# Design review: a minibinder against a Cro/CI/xre family transcriptional regulator

This site on a Cro/CI/xre family transcriptional regulator offers little hydrophobic surface. A few valines sit among lysines, an arginine, an aspartate and neutral polar groups, so a binder has to make contact with a surface that is already comfortable in water.

The target sequence, which may be a single domain of the protein: MSKGKQVKPLPSPDLNQALSLELIGKAIKARRTQQRLDTKTAAMLCDVSVVTLSKIENASKGVRMDSVLKVMAALGIKMHISPWESEDE

The starting minibinder: SSPVDRWENMSQSQREQVVEKILEKLSPEKIKEIVKDVLGIDIEDPEETLRMIARGELPEGIDEDDAEVILMALFEYLFEELGVDEEEFFKVQ

Structure prediction before any mutation:
């Protein structure tokens, strides 16, 4: 009989939309729950506090961007800046 | 040990005393703000929510993981933002 918390996986959000704090938070929570990690375990693996991870997942104001990047890296979420054309021409 | 670890080692009666101390130091409006900030939900009755958690009950829409996050956020605010003395705060009968 399992003695641990049951973590229900959440569906991934639609990633084909403009980036927002809400989208980032939903993607993080979906990735975490799909890996069956509760908030405490995920925070430990990401080397952030439980409160910080929860705020990130819920798109709270005032969360540091370096914390968001750290969490995304630890959970295997990639984020890239697309190149743009130079205005020199 | 962390404040949540101390909470986990308390009897229900002691947890109820801790909740009453939280309610003495934090307004219902501040508790709602903290919960909204960490969970993105609007609780209607912060006093009953905390009392349910002290009894080992889960309000609708709040699972066990959420309840732990709420407690961690409230203790963090009390001890780090307000500077409440943690050792004095946890003196319960």
């Amino acid at each position: 009989m399992s003695k641990g918390k049951q973590v229900k996986p959440l569906p991934s959000p639609d990633l084909n939309q403009a980036l927002s704090l809400e989208l980032i938070g939903k993607a993080i929570k979906a990735r975490r729950t799909q890996q069956r990690l509760d908030t405490k375990t995920a925070a430990m693996l990401c080397d952030v506090s439980v409160v910080t991870l929860s705020k990130i997942e819920n798109a709270s104001k005032g969360v540091r961007m370096d914390s968001v990047l750290k969490v995304m890296a630890a959970l295997g979420i990639k984020m890239h800046i697309s190149p743009w054309e130079s205005e020199d021409e | 040990s962390s404040p949540v670890d101390r909470w986990e080692n308390m009897s229900q009666s002691q947890r109820e005393q801790v909740v009453e101390k939280i309610l003495e130091k934090l307004s219902p409006e501040k508790i709602k703000e903290i919960v909204k900030d960490v969970l993105g939900i609007d609780i209607e009755d912060p006093e009953e929510t905390l009392r349910m958690i002290a009894r080992g009950e889960l309000p609708e829409g709040i699972d066990e993981d959420d309840a732990e996050v709420i407690l961690m956020a409230l203790f963090e605010y009390l001890f780090e933002e307000l500077g409440v003395d943690e050792e004095e705060f946890f003196k319960v009968q």

At the outset, binder helix 3 meets target S54, K55, N58 and S60, while helix 5 runs across target K5, D38, T39, V50 and V51. All structures and binding effects here are computed, and only experiment could confirm them. Each candidate is an edited version of the current lead, the best binder so far, and is compared with it.

## 1. D65S

Introduce D65S and what you get is a decline in predicted binding. On helix 5, D65 lies against target D38 and T39 and hydrogen-bonds to both the side chain and backbone of T39. Serine keeps no stable contact, and binder V69 also leaves T39. Those interactions appear to be worth more than relief from the like charge of target D38. The starting design remains the current lead.

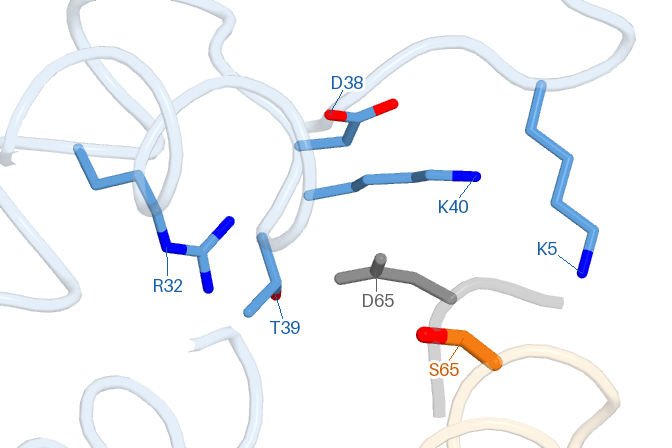
D65S near target K5, R32, D38, T39 and K40, with the old side chain in gray, the new one in orange and target residues in blue. Dashes in these pictures mark polar contacts in a single prediction; the text counts only contacts that most of the models share.

## 2. E64P+E76R

Predicted affinity following E64P+E76R decreases sharply. Before the edits, E64 grazes target K5 and E76 rests on target V51; afterwards, the binder cannot be placed reliably. Proline may disturb helix 5, and arginine may suit a lysine-rich site poorly, but their effects cannot be separated. Neither is kept.

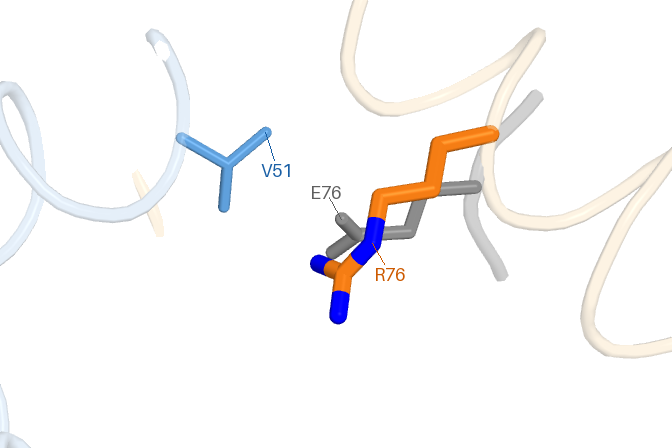
E76R beside target V51.

## 3. E76D

With E76D, modelled binding holds about steady. The shorter acid still reaches target V51, which suggests that this helix 5 position does not need the full length of glutamate. Backbone hydrogen bonding to target N58 moves from binder V38 to K36, D37 and G40 without evident benefit, and the current lead keeps E76.

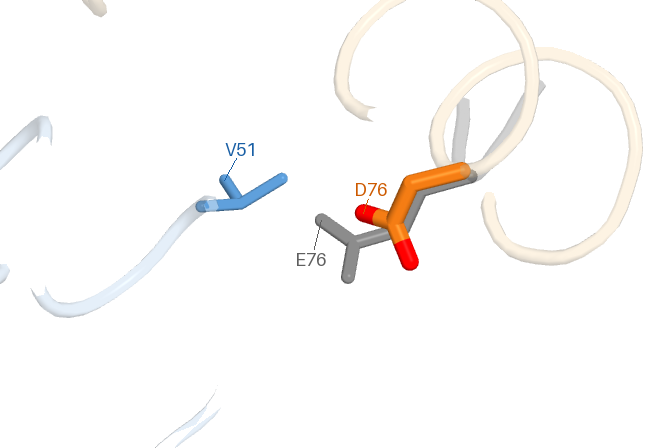
E76D beside target V51.

## 4. G40N+E68D

For predicted binding, G40N+E68D is highly beneficial, and this candidate becomes the current lead. In the loop after helix 3, N40 settles against target N58, which glycine only skimmed. On helix 5, D68 retains the salt bridge to target K5 and now also packs against it, despite sitting near the like-charged target D38. Binder E8, on helix 1, gains its own salt bridge to K5. Closer packing at either position could contribute, and this candidate alone cannot divide the credit.

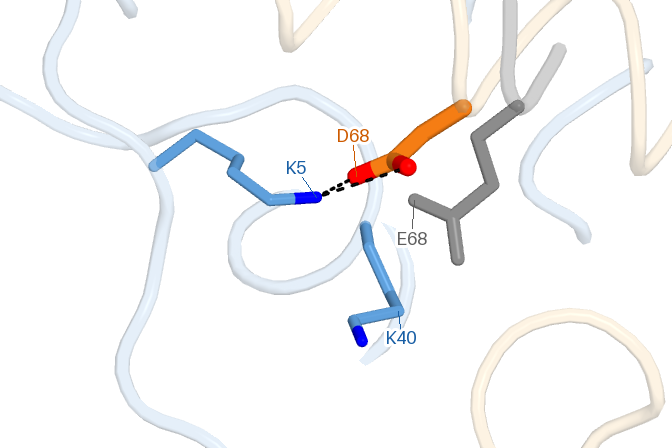
E68D with target K5 and K40.

## 5. D37A

Introduce D37A and the result is a steep decline in computed binding. Alanine preserves the backbone hydrogen bond from helix 3 to target S60 but gives up the salt bridge to target K55. The missing charge pair is the likely cause, and D37 stays.

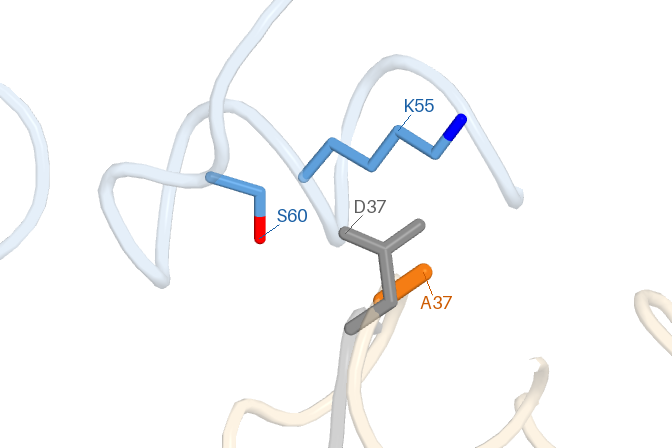
D37A with target K55 and S60.

## 6. E64H

Relative to the current lead, expected affinity following E64H decreases. E64 lies against target K5, whereas histidine finds no lasting contact. Binder E8 and D68 lose their salt bridges to K5, and binder D5 loses its bridge to target K40. The ring seems to unsettle the surrounding charge network, and the edit is dropped.

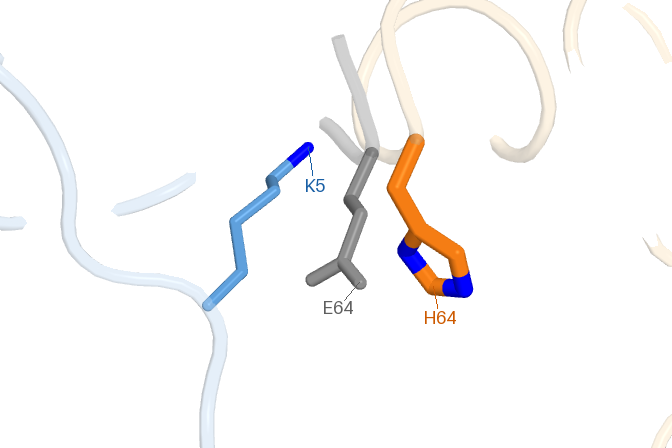
E64H beside target K5.

## 7. L39A

With L39A, predicted binding weakens greatly. Leucine and alanine both merely brush target S54 and N58, so direct contacts do not explain the loss. Farther away, the salt bridges from binder D5 to target K40 and from binder E8 to target K5 disappear. L39 may help hold the binder's helices in position, and it is retained.

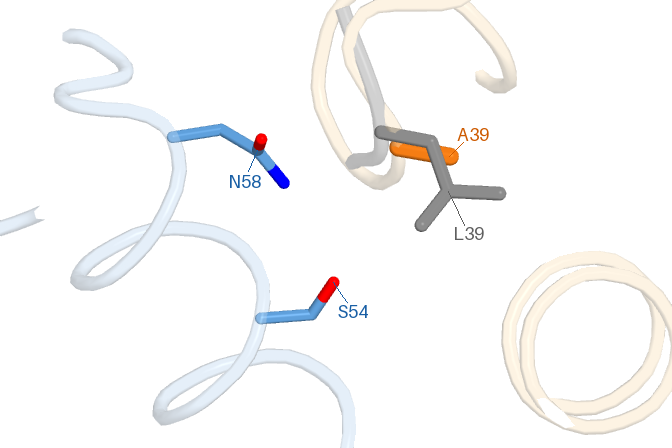
L39A near target S54 and N58.

## 8. E64Y

For modelled binding, E64Y is harmful. Tyrosine maintains packing against target K5, yet binder E8 and D68 again lose their salt bridges to that lysine, and binder N40 comes away from target N58. As with histidine, a rigid ring may keep K5 from its acidic partners. The current lead is unchanged.

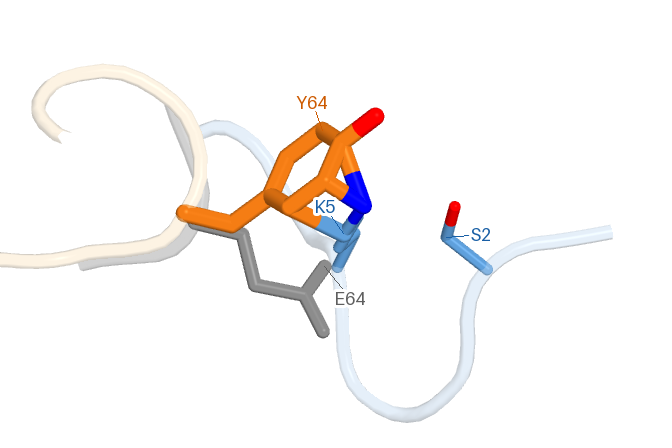
E64Y with target S2 and K5.

## 9. E64A

Introduce E64A and what you get is an improvement in predicted binding, so the edit joins the current lead. Alanine touches target K5 as glutamate did, and no change in contacts accounts for the gain. Since E64 made no salt bridge, a plausible reading is that a small, helix-favoring residue supplies the useful packing without crowding another acid around the lysine.

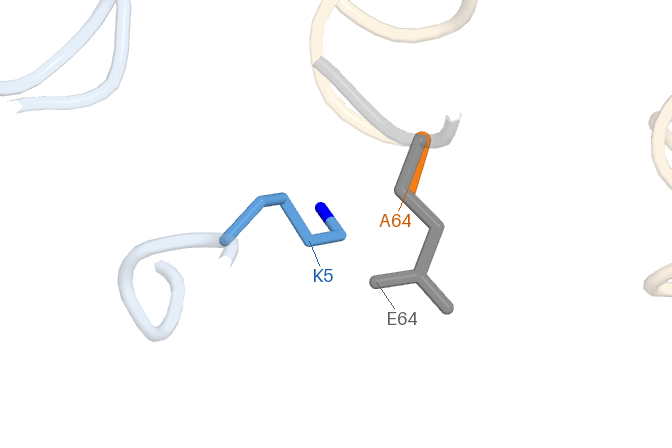
E64A beside target K5.

## 10. V69H

Computed affinity following V69H decreases sharply. V69 sits on helix 5 against target T39, and with histidine there is no dependable bound arrangement to inspect. A larger, polar ring probably does not fit where the compact valine does. V69 stays.

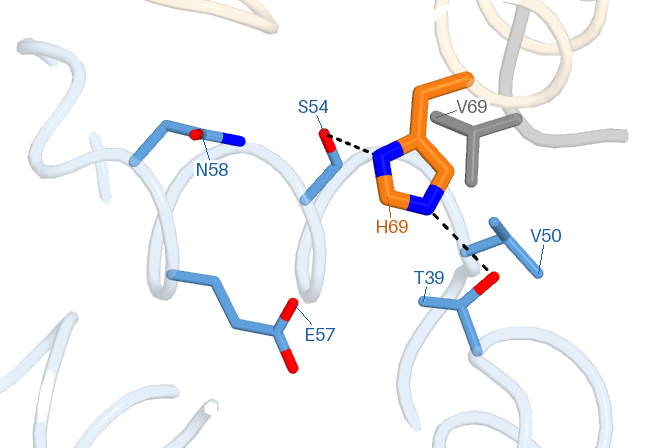
V69H among target T39, V50, S54, E57 and N58.

## 11. D65N+D68P

With D65N+D68P, binding is predicted to weaken greatly. In the current lead, D65 forms a salt bridge with target R32 and packs against target V7, D38 and T39; asparagine preserves only the hydrogen bonds to T39. P68 loses contact with target K5, as does the salt bridge from binder E8. Lost charge at either position, or proline strain in helix 5, could be responsible. Both edits are discarded.

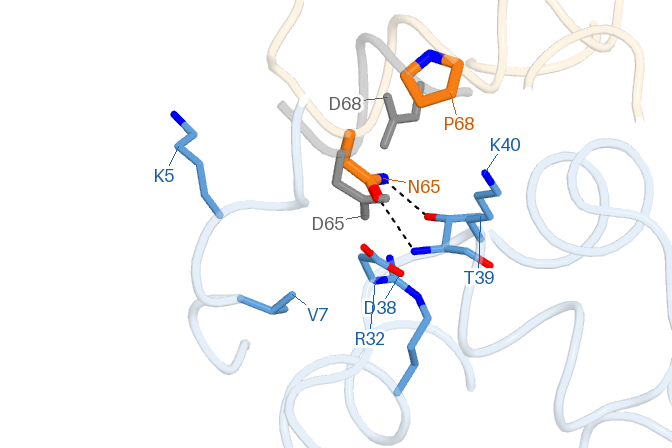
D65N+D68P with target K5, V7, R32, D38, T39 and K40.

## 12. M72A

For predicted binding, M72A is beneficial, and it is carried into the current lead. Methionine and alanine both meet target V50 from helix 5, so the contacts leave the gain unexplained. Alanine may provide enough packing while sparing the cost of ordering a long, flexible side chain.

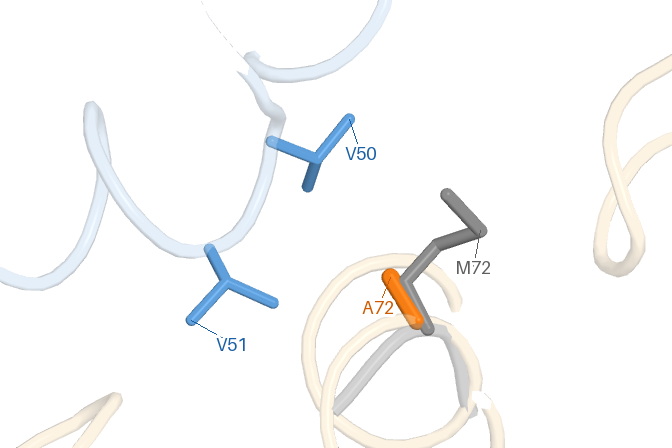
M72A with target V50 and V51.

## 13. V69A

Introduce V69A and you get a large decline in modelled binding. Valine now spans target T39 and V50, whereas alanine only grazes target V50 and S54. Binder D65 also loses target V7, and binder E8 loses its salt bridge to target K5. Binder N40 gains a hydrogen bond to target N58 as binder V38 loses one. Alanine appears too small to fill this part of the interface and is not kept.

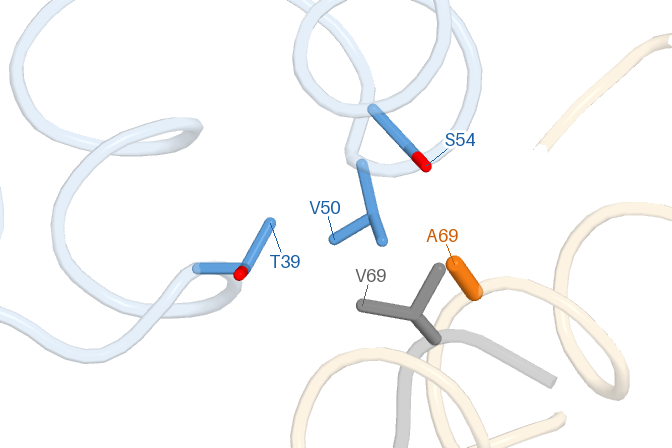
V69A with target T39, V50 and S54.

## 14. A64R+D65A

Against the current lead, predicted affinity following A64R+D65A decreases steeply. Neither new side chain holds a stable contact: position 64 leaves target K5, and position 65 gives up target V7, R32, D38 and T39. The salt bridges from binder E8 and D68 to K5 also vanish. Earlier candidates give reason to suspect both bulk at 64 and loss of the acid at 65. Neither edit is adopted.

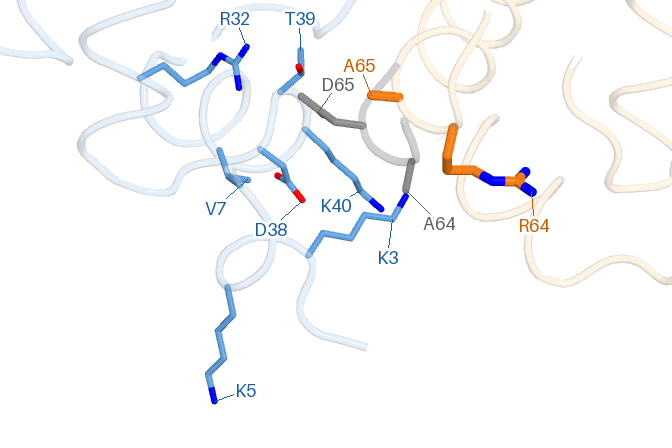
A64R+D65A with target K3, K5, V7, R32, D38, T39 and K40.

## 15. V38W+N40S

With V38W+N40S, computed binding weakens substantially. Tryptophan still touches target V51 and adds packing against target K55, but its backbone hydrogen-bonds to target S60 instead of S54 and N58. Binder D37 loses its salt bridge to K55, while binder S40 keeps the contact with N58. The large ring may displace the charge pair implicated by D37A, although a contribution from N40S cannot be excluded. The current lead stands.

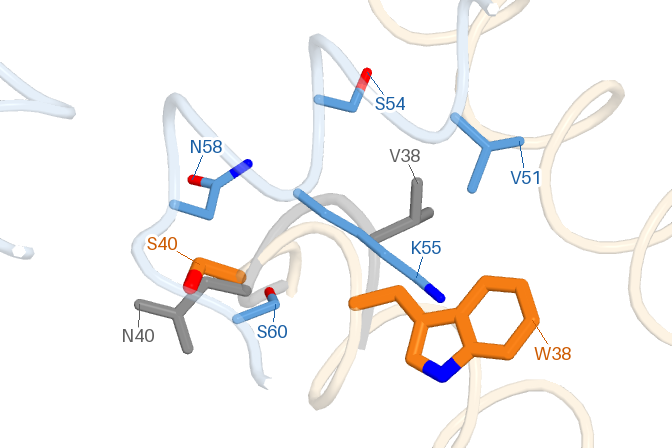
V38W+N40S with target V51, S54, K55, N58 and S60.

## 16. D68E

For predicted binding, D68E is very harmful. The longer acid pairs with target K3 and K40 in place of K5. Binder E8 and A64 also lose K5, and binder D65 loses target V7. Because the charge is unchanged, side-chain reach appears to decide which lysines are engaged. This reversal supports a role for E68D in candidate 4, while leaving the value of G40N unknown. D68 stays.

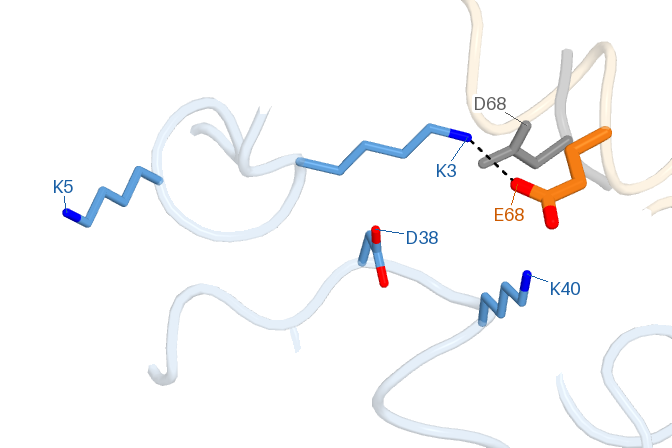
D68E with target K3, K5, D38 and K40.

## 17. V69L

Introduce V69L and what follows is a large decline in expected binding. Leucine contacts target V50, V51 and S54 but leaves T39, and the binder shifts on the target. Binder D5, E8 and D37 lose their salt bridges to target K40, K5 and K55, respectively. New packing against K55 and a bridge from binder D65 to K5 apparently fail to compensate. The extra bulk seems to push the interface out of register, and V69 is retained.

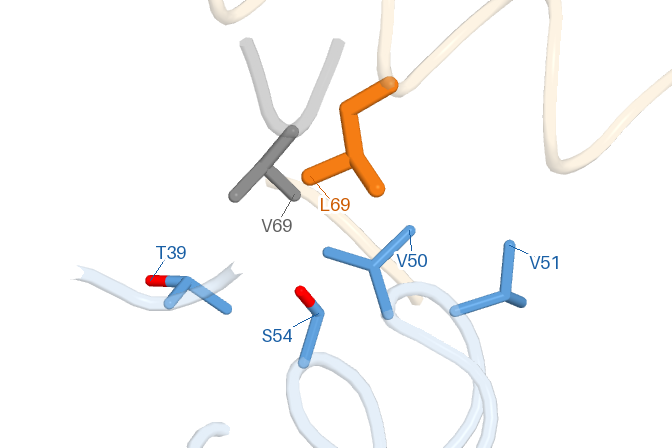
V69L with target T39, V50, V51 and S54.

## 18. V38G+A72M

Modelled affinity following V38G+A72M decreases. Glycine keeps the backbone hydrogen bond to target S54 but loses the one to target N58, along with packing against target V51. Methionine touches target V50 just as alanine does. Since A72M undoes an earlier gain, the decline cannot be assigned to V38G alone. Neither edit is kept.

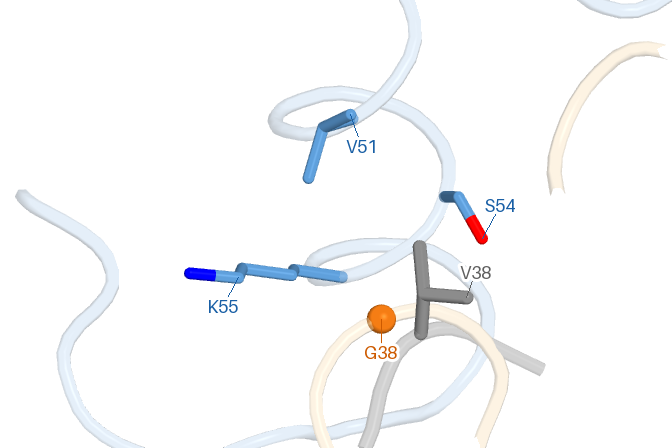
V38G with target V51, S54 and K55.

## The resulting design and what the target wants

The best design overall is candidate 12, which carries G40N+E64A+E68D+M72A. It is predicted to bind far better than the starting design, and its interface is modelled with confidence.

Its sequence: SSPVDRWENMSQSQREQVVEKILEKLSPEKIKEIVKDVLNIDIEDPEETLRMIARGELPEGIDADDADVILAALFEYLFEELGVDEEEFFKVQ

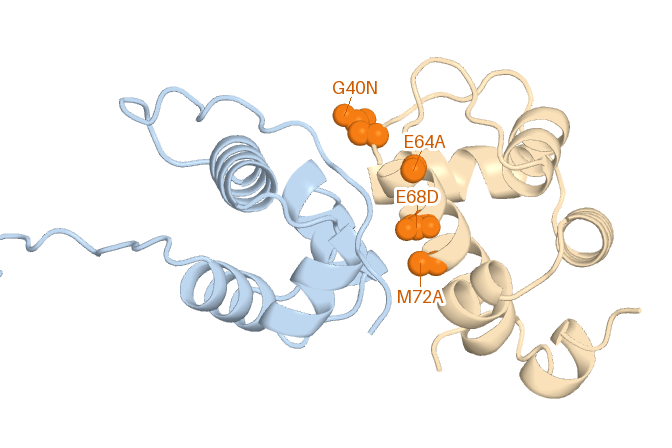
The whole final complex, with the target in pale blue, the binder in pale orange and side chains that differ from the start as orange spheres.

The predictions favor precisely placed acids on the binder. D37 pairs with target K55, and D65 pairs with target R32 while hydrogen-bonding to target T39. D68 engages target K5, and glutamate is a poor substitute there. Both helix 5 aspartates tolerate the nearby target D38. From helix 1, binder D5 reaches target K40 and binder E8 reaches both K5 and K40, although neither acid is tested directly.

Among these charges, the predictions favor compact nonpolar side chains. Binder position 69 does best as valine against target T39 and V50, with alanine, leucine and histidine all far worse. Alanine is preferred at binder positions 64 and 72, beside target K5 and V50. Binder L39 is worth keeping despite its slight contact, and position 76 accepts either acid. Binder V38 and N40 are reasonable choices, though their evidence comes only from paired edits.

The changes to avoid, by these predictions, are removing the interface aspartates, lengthening D68, placing rings at 64, resizing V69 and trimming L39. Proline in helix 5 is also suspect, though it appears only alongside other edits.